User: The target is a signal peptidase from Burkholderiaceae: MKMRYTHGALAIVIAFAALSQTAQAGTEVKSLPLQAVLGQAAPGGHKQAVAQPQSGADIALFFGDEAHPAVRSQLGDASESARIARRTDDQTTACNRALSEAVDRLRTYAHDHNANAIINIRTSFHSTETASATDFTCGVSGSAAALRLRGDAVVLETN

The starting binder is: NFIRKIIKILLKITEYLRDSFERFARRYPYENYGDGENDEIEWEIQDFIEQILNALIDFLRSL

Backbone model:
Amino acid sequence: MKMRYTHGALAIVIAFAALSQTAQAGTEVKSLPLQAVLGQAAPGGHKQAVAQPQSGADIALFFGDEAHPAVRSQLGDASESARIARRTDDQTTACNRALSEAVDRLRTYAHDHNANAIINIRTSFHSTETASATDFTCGVSGSAAALRLRGDAVVLETN
Amino acid sequence: NFIRKIIKILLKITEYLRDSFERFARRYPYENYGDGENDEIEWEIQDFIEQILNALIDFLRSL
Repeated sequence: MKMRYTHGALAIVIAFAALSQTAQAGTEVKSLPLQAVLGQAAPGGHKQAVAQPQSGADIALFFGDEAHPAVRSQLGDASESARIARRTDDQTTACNRALSEAVDRLRTYAHDHNANAIINIRTSFHSTETASATDFTCGVSGSAAALRLRGDAVVLETN
Repeated sequence: NFIRKIIKILLKITEYLRDSFERFARRYPYENYGDGENDEIEWEIQDFIEQILNALIDFLRSL
């Protein structure tokens, strides 16, 4: 039987059984629902949840194979990551914060490149990647959570 | 006493270092460079640094 260690206070006596796995067992890769951070998918993509009221930053996000309007221009490949220290946050909260920050960075990239959307968004942690309209991938340890978003910065046809 | 004052100073310094490390790591996440093998090593180094700082802060607070 294998036991997972979720607390930082590891007893030295227990370390013998976990030595070969301590470095790898410190980080979990999780799949979590996008809805908790971005809300329900809408036909126009995820436009909401940017914490700041800037009128020019209305960037729509489309994850995985989410249907989107026709692409008028392809502007570039976007890749943004985030690392959030957990402090006292549980794993899910830390991962949601990491997603929120990476999304903010992705929208900033799109804005700076005159895109109105990011499509085909994939989330990853190291070699684990998710192209899903409903879930995201997050790496989380006792100390931090992290992930990367990749997508295509584009100008979509309006209506 | 004098020793407790020194411990409080050490705690403040360590908290400052943790805050500084967290700002740096948040600004330059481990995957920022896009290299798969180095991403894993960088994550482990950053995670180790954070664990040490957290443990030291907890220890100093317990004194």

Expert: All structures and binding outcomes here are computed, not measured.

User: Does binding rise with tyrosine in place of the binder's Ala25 and leucine in place of Asp47?

Expert: No, it is predicted to fall. Tyr25 only grazes the target's Arg83, where alanine packed. Leu47, in the second helix, rests against the target's Ser141 but cannot keep aspartate's hydrogen bond. Either swap could be responsible, and the starting design remains the baseline.

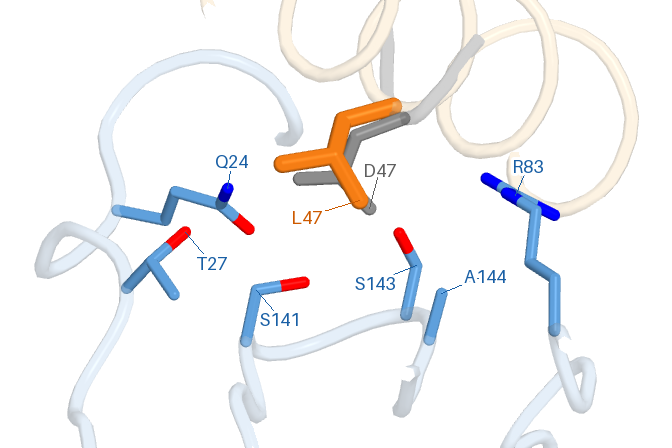
Leucine in place of Asp47 near the target's Ser141 and Ser143, with the old side chain gray, the new one orange and target residues blue. In every panel, a dashed line is a polar contact in that particular model; the text goes by what most predictions agree on, which may be fewer bonds.

User: Does binding survive tyrosine in place of Arg26 and asparagine in place of Asp47?

Expert: Yes, about intact in the prediction. Position 26 trades a salt bridge with the target's Glu101 for packing on its Arg83, Ile84 and Ala85. Asn47, still small and polar, hydrogen-bonds to the target's Ser141 and Ser143. Neither swap is kept.

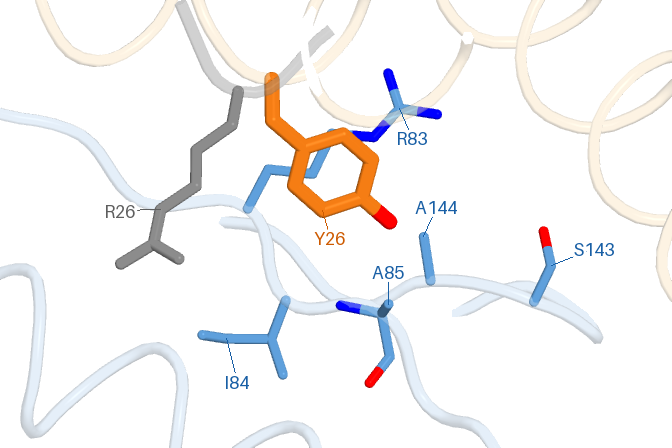
Tyrosine in place of Arg26, with the target's Arg83, Ile84 and Ala85.

User: What do proline in place of Glu22 and leucine in place of Gln46 do to the interaction?

Expert: They loosen it greatly in the model, leaving no reliable pose. Glu22 formed a salt bridge with the target's Arg87, and Gln46 lay against its Arg83. Proline removes that charge and may also distort the first helix.

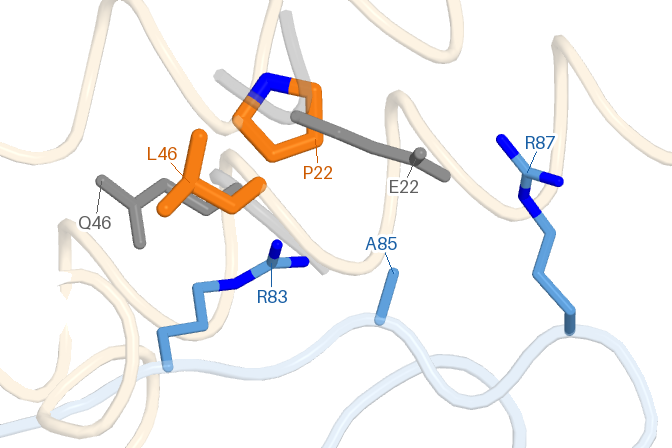
Proline in place of Glu22 and leucine in place of Gln46, overlaid near the target's Arg83, Ala85 and Arg87.

User: Would you expect glutamate in place of Arg26 and lysine in place of Glu40 to loosen the binder's hold?

Expert: No, the predicted hold is about unchanged. Position 26 again loses its bridge to the target's Glu101, suggesting that pairing is dispensable. Lys40 packs on the target's His126 as glutamate did. The baseline stays.

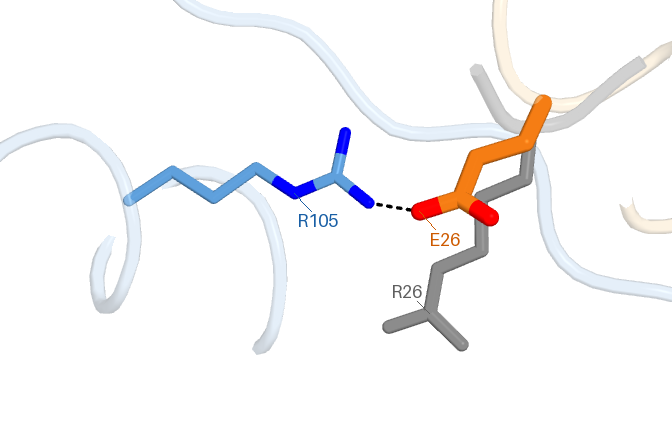
Glutamate in place of Arg26, beside the target's Arg105.

User: How's binding affected by arginine in place of Tyr30 and glycine in place of Asp35?

Expert: Positively, the model says, and this design becomes the baseline. Neither new residue steadily touches the target. Instead the binder shifts: its Tyr28 now occupies the target's Phe125, His126 and Ala146 patch, where Tyr30 sat, and its Arg27 gains a salt bridge with the target's Glu80. Glycine may help by making the loop more flexible, but neither swap is isolated.

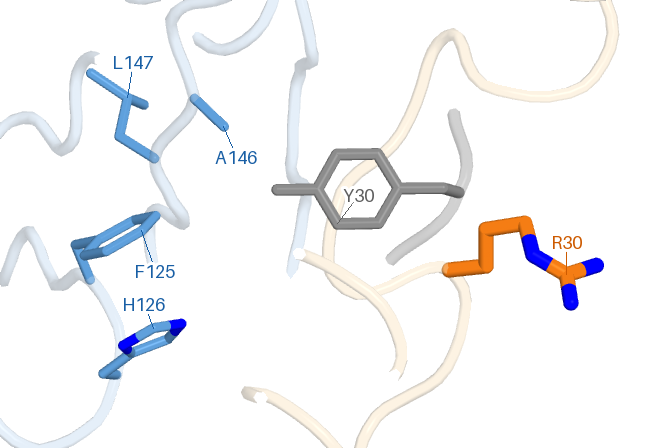
Arginine in place of Tyr30, with the target's Phe125, His126 and Ala146.

User: Evaluate the effect on affinity of histidine in place of Gln46 and aspartate in place of Asn54.

Expert: Predicted affinity drops sharply, and no convincing complex forms. Gln46 packed on the target's Arg83, while Asn54 only brushed its Ser143. A rigid ring may fit poorly beside that arginine, though the added charge could matter too.

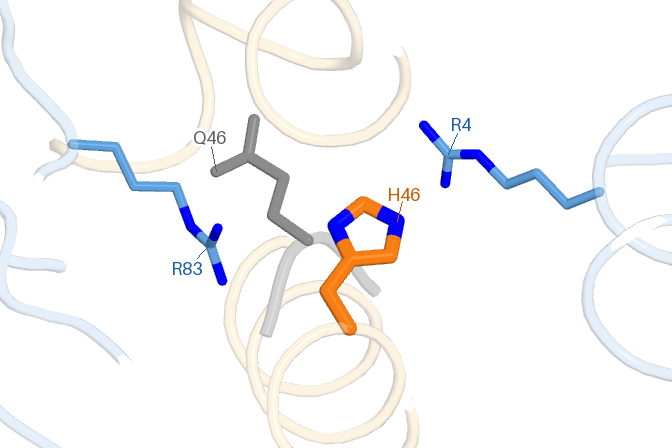
Histidine in place of Gln46, near the target's Arg4 and Arg83.

User: Determine whether binding rises with threonine in place of Tyr28 and serine in place of Asn54.

Expert: No, computed binding falls steeply. Tyr28 packed against the target's Arg83, Phe125, His126 and Ala146, and hydrogen-bonded to that histidine. Neither new residue keeps steady contact. Since Asn54 touched so little, losing the aromatic ring is the likelier cause.

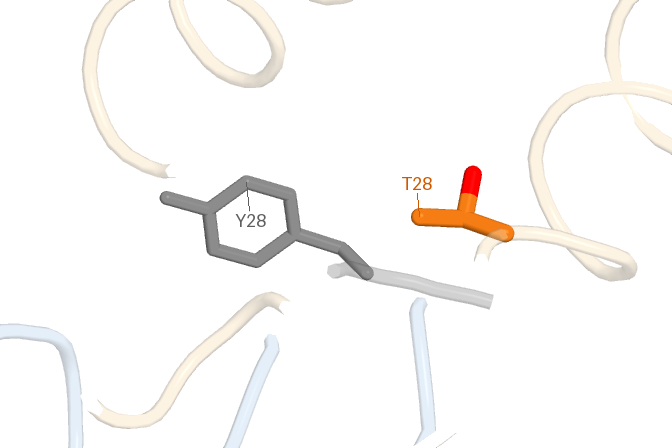
Threonine in place of Tyr28, with no target residue close enough to draw.

User: Does binding survive serine in place of Asp19 and glycine in place of Glu50?

Expert: Yes, it is predicted to stay about level. Both acids lose salt bridges to the target's Arg87, and position 50 also loses one to its Arg83. The binder shifts and its Glu22 pairs with that Arg83 instead, perhaps compensating. The swaps are not kept.

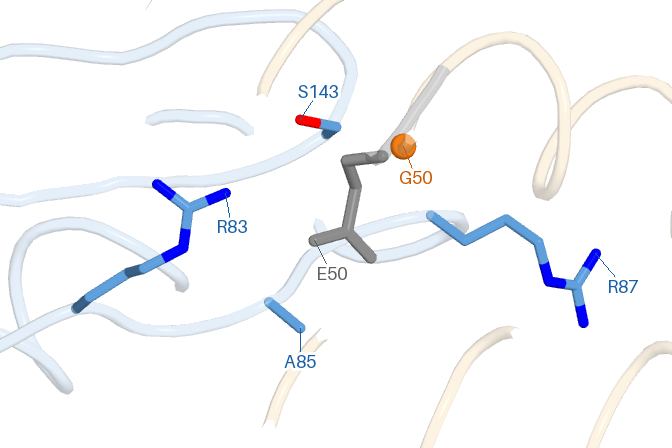
Glycine in place of Glu50, with the target's Arg83, Arg87 and Ser143.

User: Say what glutamine in place of Glu22 and aspartate in place of Gly35 do to the interaction.

Expert: They loosen the modelled interaction. Gln22 still packs on the target's Ala85, but offers its Arg87 only a neutral hydrogen bond instead of a salt bridge. Restoring Asp35 adds no steady contact, though it could affect the loop.

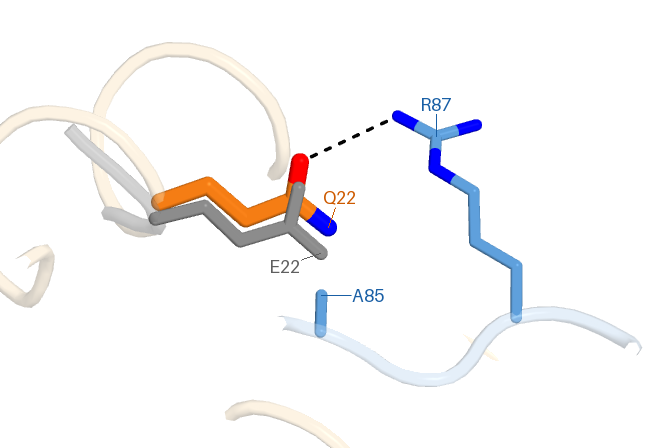
Glutamine in place of Glu22, beside the target's Ala85 and Arg87.

User: Would you expect glutamine in place of both Glu22 and Asp47 to loosen the hold?

Expert: Yes, it is expected to loosen. The longer Gln47 keeps the hydrogen bonds to the target's Ser141 and Ser143, but Gln22 makes no bond to its Arg87. Both designs with Gln22 fare worse, which suggests the negative charge matters there.

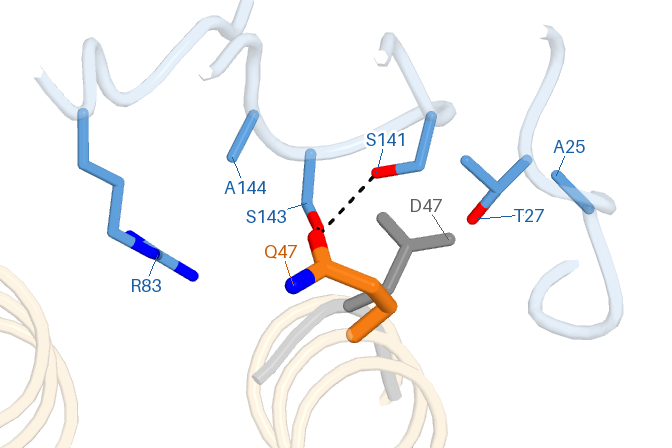
Glutamine in place of Asp47, near the target's Ser141 and Ser143.

User: How's binding affected by glutamine in place of Arg27 and tryptophan in place of Asp47?

Expert: Very negatively in the prediction, with no dependable pose. Glutamine cannot reproduce the salt bridge to the target's Glu80, and tryptophan is probably too bulky for the spot beside its Ser141 and Ser143.

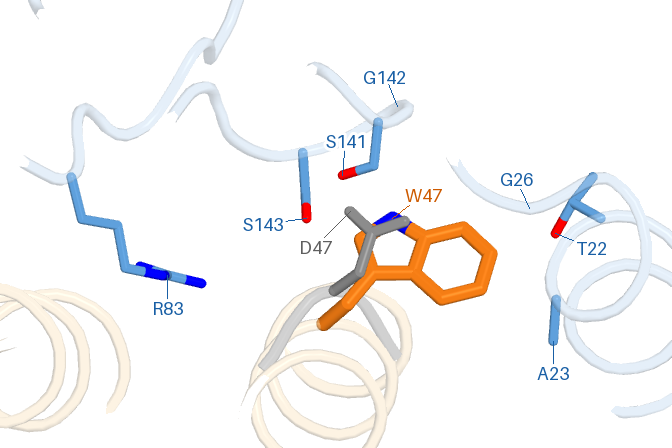
Tryptophan in place of Asp47, with the target's Arg83, Ser141 and Ser143.

User: Evaluate the effect on affinity of proline in place of Asp47 and leucine in place of Glu50.

Expert: Computed affinity decreases greatly, and the binder's placement is uncertain. These side chains can neither hydrogen-bond to the target's serines nor pair with its arginines. Glycine was tolerated at position 50, so proline within the helix is the stronger suspect.

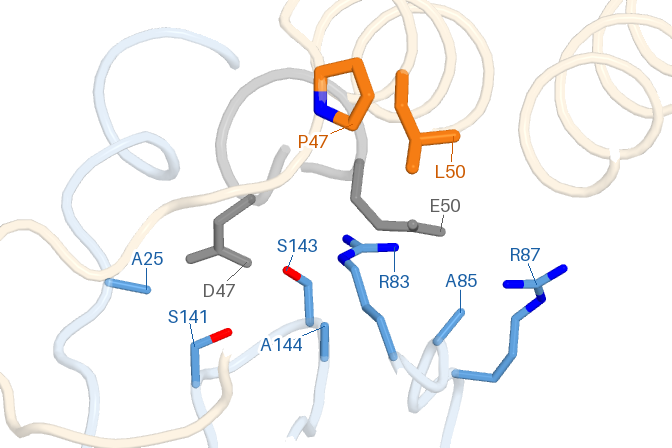
Proline in place of Asp47 and leucine in place of Glu50, overlaid near the target's Arg83, Arg87, Ser141 and Ser143.

User: Does binding rise with aspartate in place of Ala25 and leucine in place of Trp43?

Expert: No, predicted binding falls drastically, without a trustworthy pose. Trp43 hydrogen-bonded to the target's Thr27 and packed on its Phe125, His126 and Ala144 through Ala146. Leucine is smaller and lacks that hydrogen-bond donor, a plausible cause, although a charge at the lightly touching position 25 may contribute.

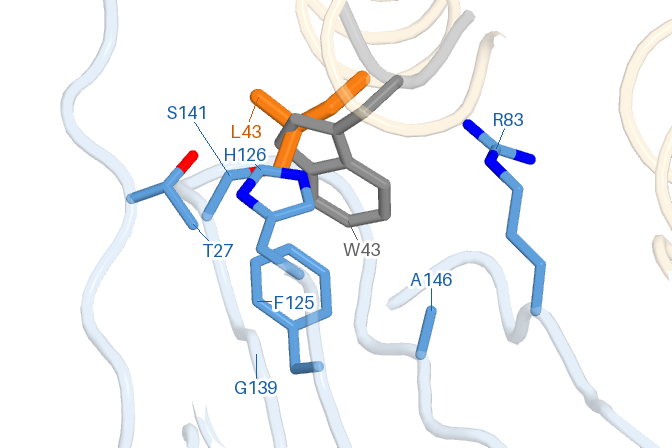
Leucine in place of Trp43, overlaid near the target's Thr27, Phe125, His126 and Ala146.

User: Does binding survive tyrosine in place of Arg27 and glycine in place of Pro29 intact?

Expert: No, it weakens in the model. Tyr27 makes no steady contact, forfeiting the bridge to the target's Glu80. Gly29 keeps a backbone hydrogen bond to the target's Ser81 but loses proline's packing on its Arg148. The binder's Tyr28 also loses contacts.

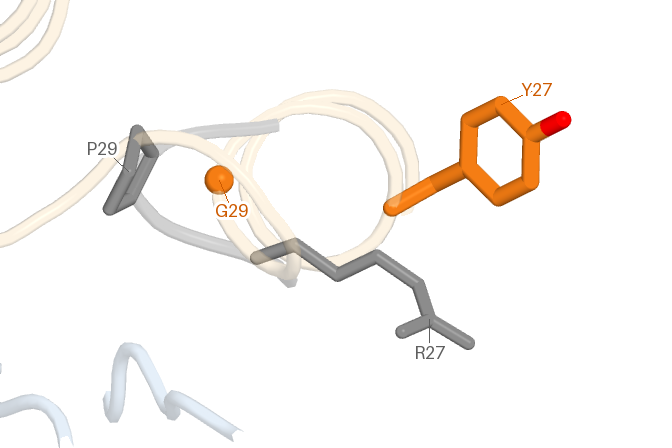
Tyrosine in place of Arg27 and glycine in place of Pro29, with no target residue close enough to draw.

User: What do aspartate in place of Tyr28 and tyrosine in place of Gln51 do to the interaction?

Expert: They are predicted to loosen it. Like threonine, Asp28 abandons the patch around the target's Phe125. Tyr51 packs on the target's Ser20 and Ala23 but loses glutamine's hydrogen bond to the latter. The binder's Tyr33 moves onto the target's Arg83 and His126, perhaps limiting the damage.

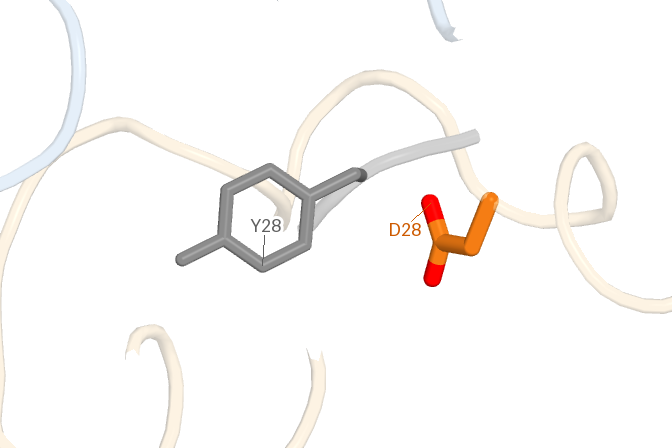
Aspartate in place of Tyr28, with no target residue close enough to draw.

User: Would you expect phenylalanine in place of Pro29 and lysine in place of Gly34 to loosen the hold?

Expert: No, the predicted hold is far tighter, and both swaps are kept. Phe29 trades proline's contacts with the target's Ser81 and Arg148 for packing on its Ala82, Arg83 and Ala146. Where glycine made no steady contact, Lys34 packs on the target's Arg148 and bonds to it through the backbone, despite their like charges. The binder's Tyr33 picks up the bond to the target's Ser81. The gain belongs to the pair.

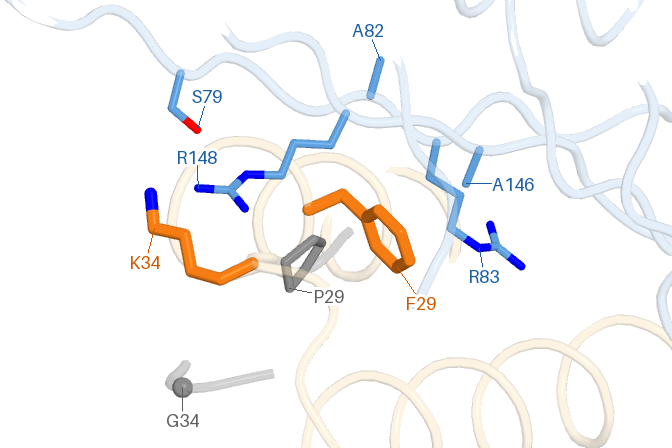
Phenylalanine in place of Pro29 and lysine in place of Gly34, with the target's Ala82, Arg83, Ala146 and Arg148.

User: Which design is best overall?

Expert: That one, with Phe29, Arg30, Lys34 and Gly35. It has a confidently modelled interface and is predicted to bind far better than the start.

Its sequence is: NFIRKIIKILLKITEYLRDSFERFARRYFRENYKGGENDEIEWEIQDFIEQILNALIDFLRSL

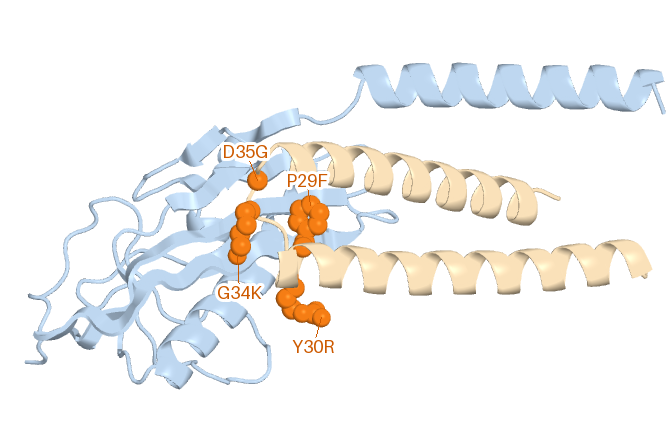
The final complex, with the target pale blue, the binder pale orange and side chains that differ from the start as orange spheres.

User: What does this target want from a binder?

Expert: The predictions favor aromatic rings over the target's Arg83, Phe125, His126 and Ala146. The binder's Trp43 supplies one, and another comes from the end of the first helix: Tyr30, Tyr28 or, in the best design, Phe29. In the binder's loop, Tyr33 and Lys34 add packing and backbone hydrogen bonds around the target's Ser81, His126 and Arg148.

They also favor an acid at binder position 22 for the target's Arg87, glutamine at 46 beside its Arg83, and a small polar residue at 47 for its Ser141 and Ser143. The charges at binder positions 19, 26, 40 and 50 appear more negotiable.

With the caution that every swap comes paired, the predictions argue against proline within the helices, bulky or greasy side chains at 47, neutralizing Glu22, and shrinking an interface aromatic with no other ring to take its place.